# An antibody Fv against a Phytoplasma DnaB-like domain

The target was the DNA helicase DnaB-like N-terminal domain-containing protein from Phytoplasma.

Target sequence: MIEAERALLGVVLLNPKIISLVFNEITETDFYSPHHKYIFKAMKTLHQNNKEIDYVSISAILENEKLLKQIGGIDYLNELSYSMPSPRHLETYIDLIKETSLKR

Starting Fv, numbered sequentially along each chain: VH: QVQLQESGPGLVKPSETLSLTCTVSGGSIINPRVEWGWIRQPPGKGLEWIGSIFVRGNTEYNPSLKSRVTISVDTSKNQFSLKMNSMTAADTAVYYCARLDLLDVEDASIYLTFLFAYWGQGTLVTVSS VL: QSALTQPPSVSGAPGQRVAISCTGSSANIGRGRYVHWYQQLPRTAPKLLIYGNSNRPSGVPDRFSGSQSGTSASLVITGLQPEDEADYFCQSYDSTLSAEVFGTGTKVTVL

Co-folded model of the target and the binder:
């Protein structure tokens, strides 16, 4: 559950162009973790404004909203991408997040 | 431009382990947008995906071969390798290494696919006594 | 048995049109499941010819075109030329087999 959320966010950080596919399937309310909701919403804001999605730009939005420390700072964003989750499993991560969201 | 070259023995005895290496040049093997894969083709027959490896060691194997296949990466040599145990005559084939690229189509559904963008020249492996 | 089935061979005279079918299932073609095509010239490695159902990589002549409908895909060669004589394979991911799958292959013969 939380691991699928971490993997999804990591895949987006490493492959930002896929974010449109993700937005077609899930929203920030589908995430269980409040920290992941904040991160995903920041990604959505960047995408809607045609800005690059990376840990620097996400950190800037979260800092302006006074949420950066809550999610664990830039170090947490680096942690999400460090495991280098494979984009091959994106569908599985999305399905797990949606399934868990529906059960709530 | 990325180039791939297979190396390894062309003859393997039955029941022994095949060991092949693919050397990647013209680009780094560390790439979060690609996988590195092995495909085989028995003489005069079709293509069979053996498996793929993503950077940091996440692997995907064809379930039909999974019990006897190991794919690994050596980032210091910019290489990845195939080991296949318990070889039989049915395993005689040309073995290719390849780079698998993620298809990036924003108007698609969530079913992402990989395409085999670059192939090595292939190496024939014969399993014979 | 094969997840992606192709005719074993097709033939045409120079200048003619040939079509190669790739018949699959809901597990491997359609609904966002993409088909890629490879050309394999004699005694050489396969080479990417068409990706994402219908896109041509740089350097592939526009006489090659791909399409997908339902659970099938098609590769069309118009203006057939002698250098088009090769084996052609479709490829997709099969979610039931959990594997990348290649079609059975089609030999194109130029008469």
């Amino acid at each position: 559950m939380i691991e699928a959320e971490r993997a999804l966010l990591g895949v987006v950080l490493l492959n930002p162009k896929i974010i449109s596919l993700v937005f077609n399937e899930i929203t920030e309310t589908d995430f269980y973790s409040p920290h992941h909701k904040y991160i995903f919403k920041a990604m959505k804001t960047l995408h809607q404004n045609n800005k690059e999605i990376d840990y620097v730009s996400i950190s800037a939005i979260l800092e302006n909203e006074k949420l950066l420390k809550q999610i664990g700072g830039i170090d947490y964003l680096n942690e999400l991408s460090y495991s280098m989750p494979s984009p091959r499993h994106l569908e599985t991560y999305i399905d797990l997040i949606k399934e868990t969201s529906l059960k709530r | 431009q990325v180039q791939l070259q297979e190396s390894g023995p062309g003859l393997v005895k039955p029941s022994e382990t095949l060991s092949l290496t693919c050397t990647v040049s013209g680009g780094s093997i560390i790439n979060p947008r690609v996988e590195w894969g092995w495909i085989r083709q028995p003489p005069g027959k079709g293509l069979e995906w053996i498996g793929s490896i993503f950077v940091r060691g996440n692997t995907e194997y064809n379930p039909s071969l999974k019990s006897r296949v190991t794919i690994s990466v050596d980032t210091s040599k910019n290489q990845f390798s195939l080991k296949m145990n318990s070889m039989t005559a049915a395993d005689t084939a040309v073995y290719y290494c390849a780079r698998l690229d993620l298809l990036d189509v924003e108007d698609a559904s969530i079913y992402l696919t990989f395409l085999f963008a670059y192939w090595g020249q292939g190496t024939l492996v014969t399993v014979s006594s | 048995q094969s997840a992606l089935t192709q005719p074993p061979s097709v033939s045409g005279a120079p200048g003619q049109r040939v079509a190669i079918s790739c018949t699959g299932s809901s597990a491997n073609i359609g609904r966002g499941r993409y088909v890629h095509w490879y050309q394999q010239l004699p005694r050489t490695a396969p080479k990417l010819l068409i990706y994402g159902n219908s896109n041509r990589p740089s350097g592939v002549p526009d006489r090659f075109s791909g399409s997908q409908s339902g659970t099938s895909a098609s590769l069309v060669i118009t203006g057939l030329q002698p250098e088009d004589e090769a084996d052609y394979f479709c490829q997709s991911y099969d979610s039931t087999l959990s594997a990348e799958v290649f079609g059975t292959g089609t030999k194109v013969t130029v008469l």

All structures and effects on binding described here were computed predictions, not laboratory measurements.

## Around target L14 and the M84–H89 loop

The first variant, heavy P32R with heavy F114W, scored below the starting design. Heavy P32 had rested against target L14, and heavy F114 against target R88. The variant could not be placed reliably on the target. Either larger side chain may have crowded its site.

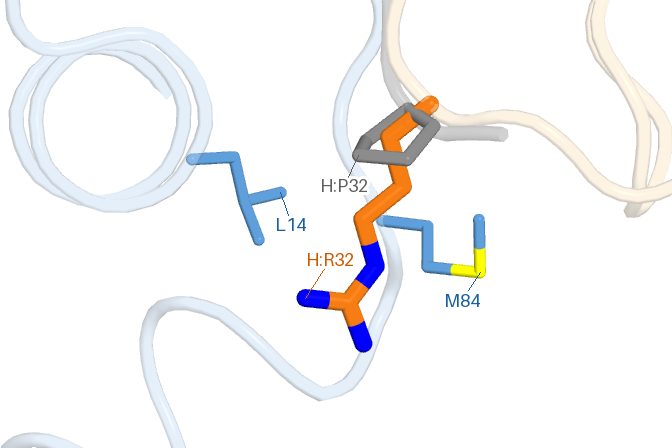
Heavy P32R near target L14 and M84, with the old side chain gray, the new one orange and target residues blue. Dashes in these pictures mark polar contacts in a single prediction; the text goes by what most predictions agree on, which may be fewer bonds.

Heavy E60Q alone also scored below the starting design. The glutamate had lain against target R88 and hydrogen-bonded to target H89, whereas glutamine left the binding mode uncertain. Since the two are nearly the same size, the negative charge probably mattered beside the arginine.

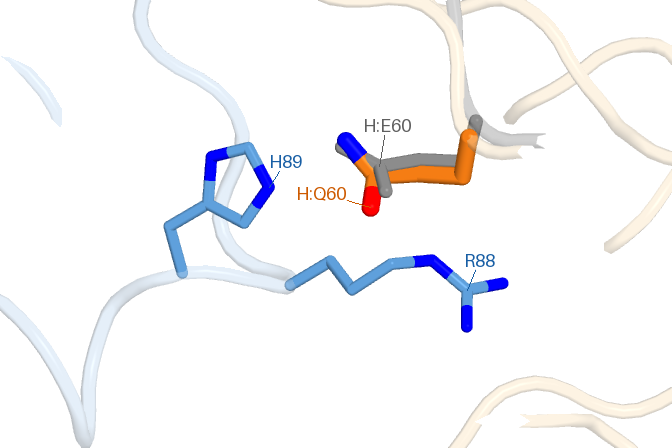
Heavy E60Q with target R88 and H89.

Heavy S52N with heavy F54L scored below the starting design. Heavy S52 had only grazed target R88, but heavy F54 had covered target M84, S86 and P87. No dependable arrangement emerged. Losing a flat ring against this loop was a plausible cause, though the asparagine could have contributed.

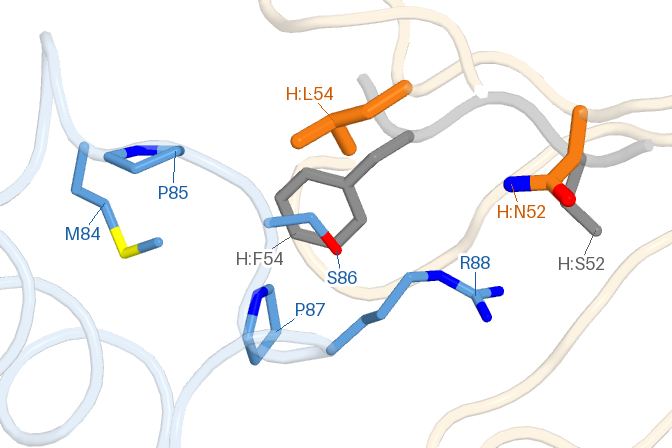
Heavy F54L and S52N beside target M84 through R88.

Pairing heavy N58F with heavy S109G gave a variant that scored below the starting design, again without a clear placement. The original residues had merely brushed target M84 and L21, respectively, so their contacts explained little.

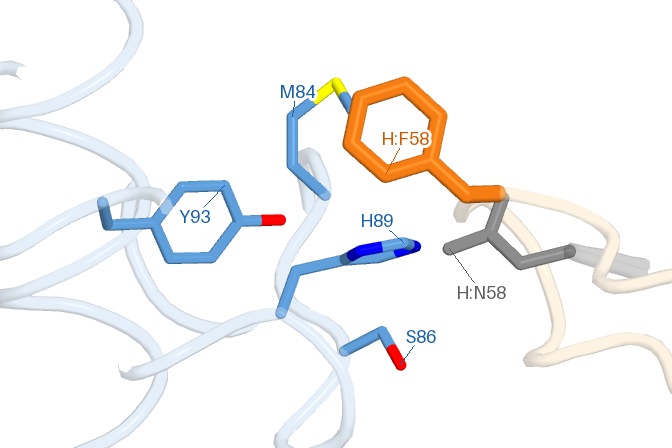
Heavy N58F near target M84, S86, H89 and Y93.

Heavy P32R with heavy F114R scored below the starting design, which remained the current lead. The complex was too uncertain to show what replaced the contacts with target L14 and R88. One arginine near a leucine and another near a like charge both seemed poor chemical matches.

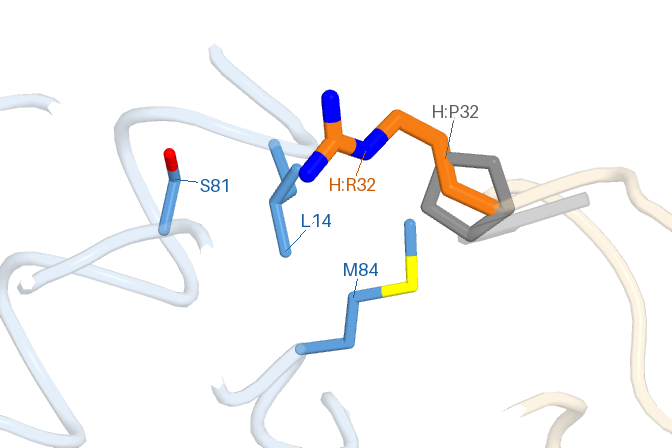
Heavy P32R near target L14, S81 and M84, with the variant laid onto the earlier design's pose.

## Heavy position 54 and light position 100

Heavy F54Y with heavy I110K scored above the current lead and replaced it. Tyrosine kept the ring's contacts with target M84, S86 and P87 and added P85. Lysine gave up isoleucine's packing against target E25, E91 and I94, and only skimmed L21. Elsewhere, heavy R33 gained a hydrogen bond to the target L14 backbone and heavy A108 met target N24, while heavy R56 stopped packing against target Y82. Broader coverage of the loop may have helped, but neither substitution was tested alone.

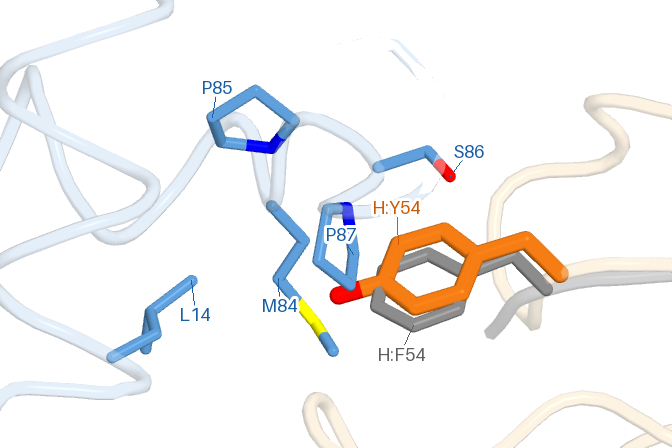
Heavy F54Y with target L14 and M84 through P87.

Heavy Y54H with light E100W scored far below the current lead and yielded no trustworthy complex. The variant shrank the ring covering target M84 through P87 and removed the light chain's salt bridge to target R88. Either change could have been costly.

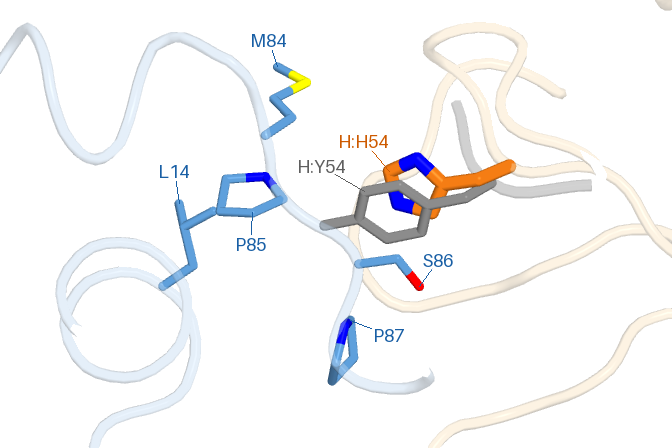
Heavy Y54H with target L14 and M84 through P87.

Light E100D on its own scored below the current lead. Aspartate still formed the salt bridge to target R88, so the contacts did not account for the drop. Glutamate's extra methylene may have allowed better geometry.

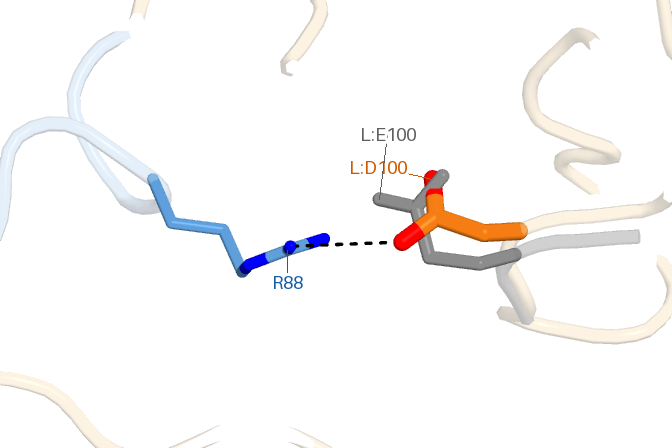
Light E100D with target R88.

## CDR-H3 and the target's helices

With heavy K110L and heavy L112I, the variant scored far above the current lead, and both substitutions were carried forward. Where lysine had skimmed target L21, leucine packed against L21 and I94. Isoleucine at heavy 112 retained leucine's contacts with target P87 and L90 and also reached V11, I18 and R88.

The binder shifted as well. Heavy P32 and R56 came against target Y82, and heavy E106 formed a salt bridge with target K17, while heavy I30 and R56 left target M84 and heavy L102 left target P87. The pair probably fitted the nonpolar helical surface better, although their separate shares were unknown.

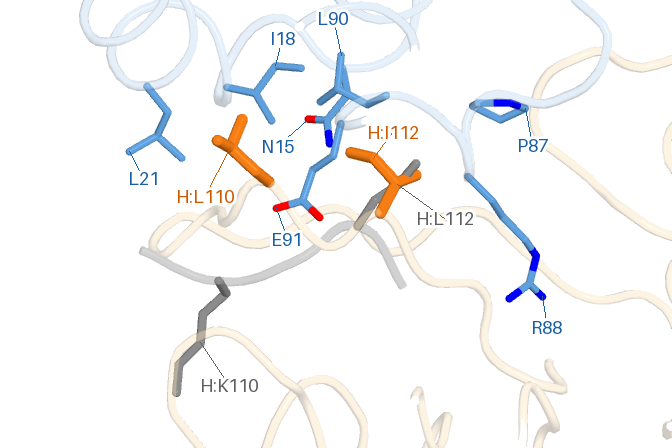
Heavy L112I and K110L near target I18, L21, P87, L90 and E91, with the old binder laid onto the new pose.

Heavy V55L with heavy V105T scored below the current lead. Heavy V55 had lacked a consistent partner, whereas leucine reached target Y82. Heavy 105 went from a glancing contact with target K17 to a backbone hydrogen bond. Heavy N58 also gained a hydrogen bond to the target P85 backbone. However, heavy R56 lost target Y82, and heavy A108 traded target I18 for L21. The new contacts apparently did not repay those displaced.

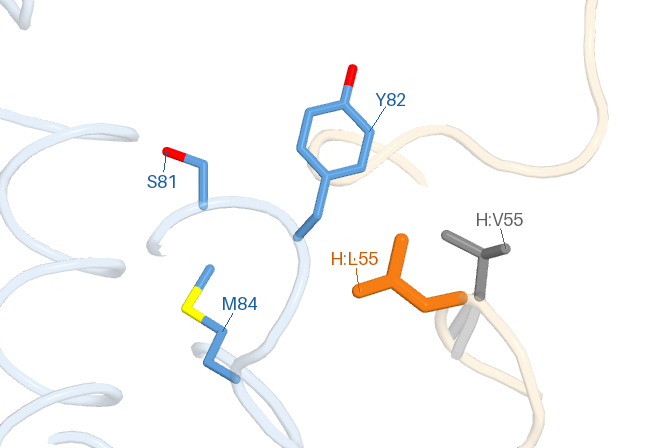
Heavy V55L with target S81, Y82 and M84.

Heavy V105T with light P57A scored far below the current lead. Heavy T105 again made a backbone hydrogen bond with target K17, but heavy E106 lost its salt bridge to that lysine and heavy R56 lost target Y82. Neither residue at light 57 engaged the target consistently, so any effect there was presumably indirect. The lost salt bridge may have contributed to the decline.

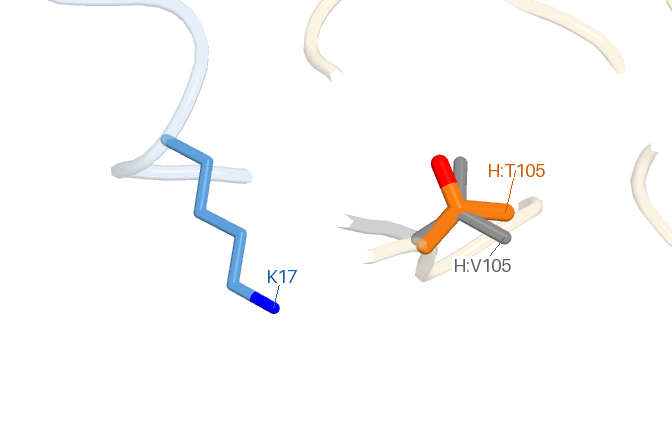
Heavy V105T with target K17.

The single substitution heavy E106D scored above the current lead and took its place. Aspartate preserved the salt bridge with target K17, and heavy D104 now packed against the same lysine. The shorter acid may have let the loop gather more closely around it. Shortening a glutamate thus had opposite predicted effects here and at light 100.

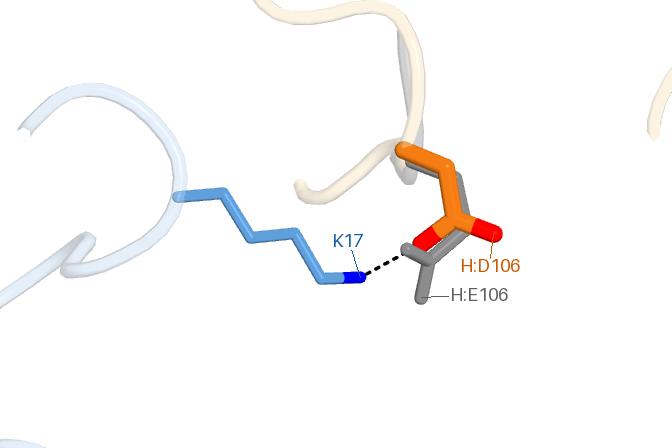
Heavy E106D with target K17.

## The target loop and its flanking helices

Heavy N58F with heavy F114A scored far below the current lead. By then heavy N58 lay against target P85, with a hydrogen bond between their backbones, and heavy F114 covered target P87 and R88. The variant's position on the target was unresolved. Added bulk at heavy 58, a cavity at heavy 114, or both could have unsettled it.

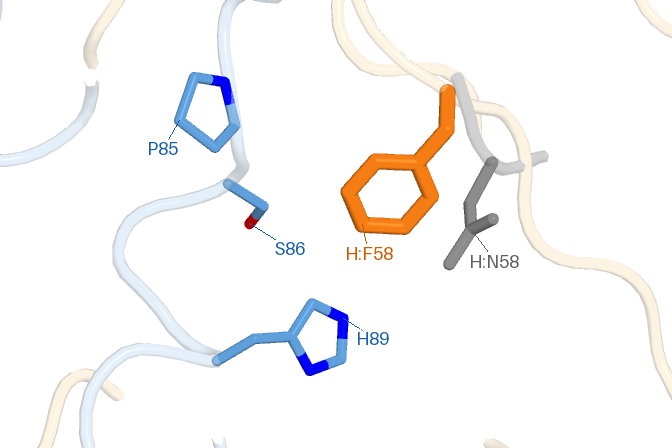
Heavy N58F near target P85, S86 and H89.

The combination of heavy A108P and light E100D scored far below the current lead. Alanine had nestled against target K17 and I18, whereas proline only brushed L21. Light D100 kept its salt bridge to target R88. Heavy E35, R56 and E60 gained contacts with target R88, M84 and H89, respectively, but heavy P32 lost target S81 and Y82, and heavy R33 lost its hydrogen bond to target L14. Light E100D had already been unfavorable alone, and proline's rigidity may have added to the cost.

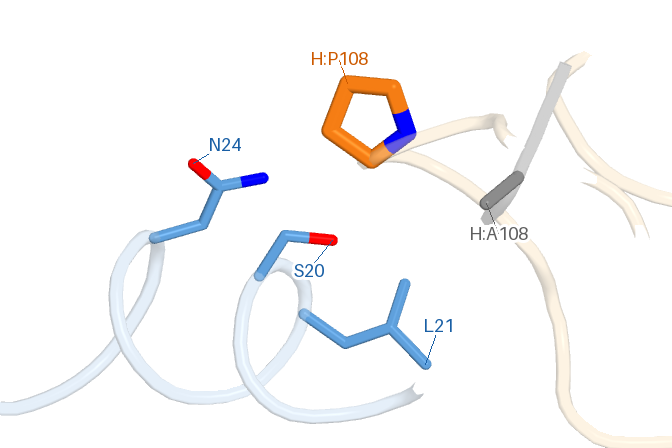
Heavy A108P near target S20, L21 and N24, with the old binder laid onto the new pose.

Heavy E35Y with heavy Y54V scored far below the current lead, with no credible docking. One substitution removed an acid paired with target R88, and the other removed the ring spanning target M84 through P87. Both losses were plausible causes.

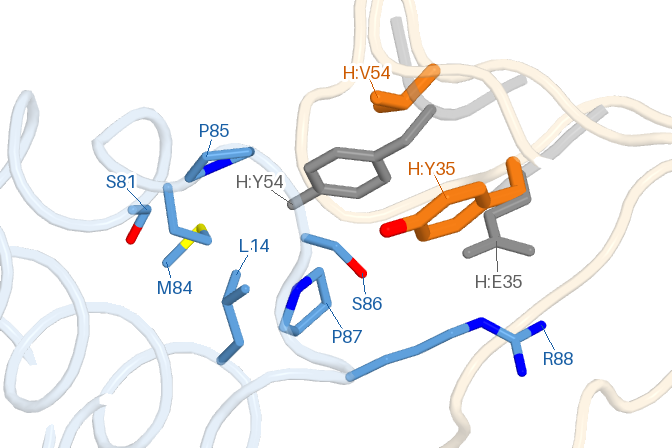
Heavy Y54V and E35Y near target L14 and M84 through R88, with the variant laid onto the earlier design's pose.

Heavy P32V with heavy L110F scored far below the current lead. Valine kept proline's contact with target L14 but exchanged S81 and Y82 for M84. Phenylalanine kept leucine's contact with target E91 but exchanged L21 for E25 and I94. The binder moved, bringing heavy R56 against target M84 and heavy E60 against target R88 and H89, while heavy R33 stopped packing on target L14 and heavy N58 left target P85. The larger ring or the loss of proline may have forced a poorer fit.

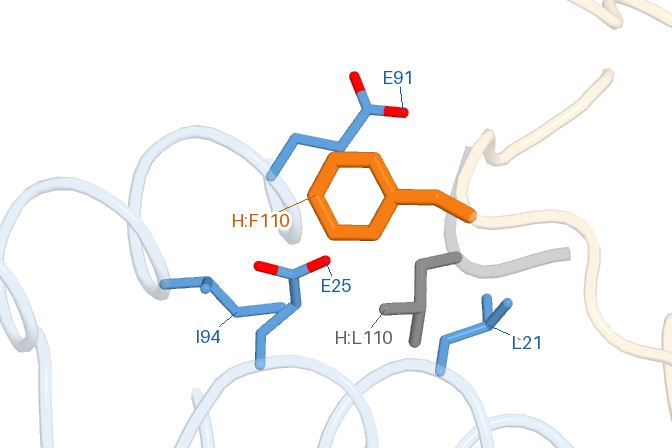
Heavy L110F with target L21, E25, E91 and I94, with the old binder laid onto the new pose.

## What the predictions favored

The best design carried heavy F54Y, E106D, I110L and L112I. It scored far above the starting design, and its interface was predicted with confidence.

Final Fv: VH: QVQLQESGPGLVKPSETLSLTCTVSGGSIINPRVEWGWIRQPPGKGLEWIGSIYVRGNTEYNPSLKSRVTISVDTSKNQFSLKMNSMTAADTAVYYCARLDLLDVDDASLYITFLFAYWGQGTLVTVSS VL: QSALTQPPSVSGAPGQRVAISCTGSSANIGRGRYVHWYQQLPRTAPKLLIYGNSNRPSGVPDRFSGSQSGTSASLVITGLQPEDEADYFCQSYDSTLSAEVFGTGTKVTVL

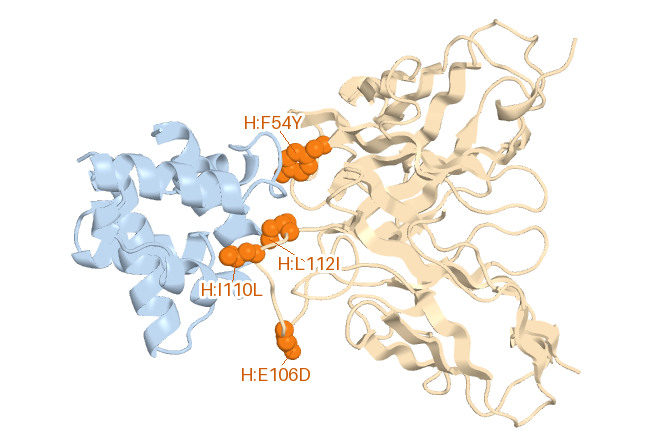
The final complex, with the target pale blue, the binder pale orange and side chains that differ from the start as orange spheres.

On the helices, the predictions favored branched aliphatic side chains: heavy L110 against target L21, and heavy I112 among target V11, I18 and L90. Small heavy A108 fitted beside target K17 and I18, while heavy P32 and R33 held target L14. On the target loop, they favored six-membered aromatic rings, with heavy Y54 across M84 through P87 and heavy F114 against P87 and R88. Heavy N58 bordered target P85.

The target's basic residues called for acids of suitable length: heavy E35 and light E100 for R88, and heavy D104 and D106 for K17. Single substitutions argued against neutralizing heavy E60 or shortening light E100. Paired substitutions argued less directly against removing or shrinking the rings at heavy 54 and 114, replacing heavy P32 or V105, or introducing phenylalanine at heavy 58 or 110. New contacts offered no predicted advantage in themselves when established ones were lost.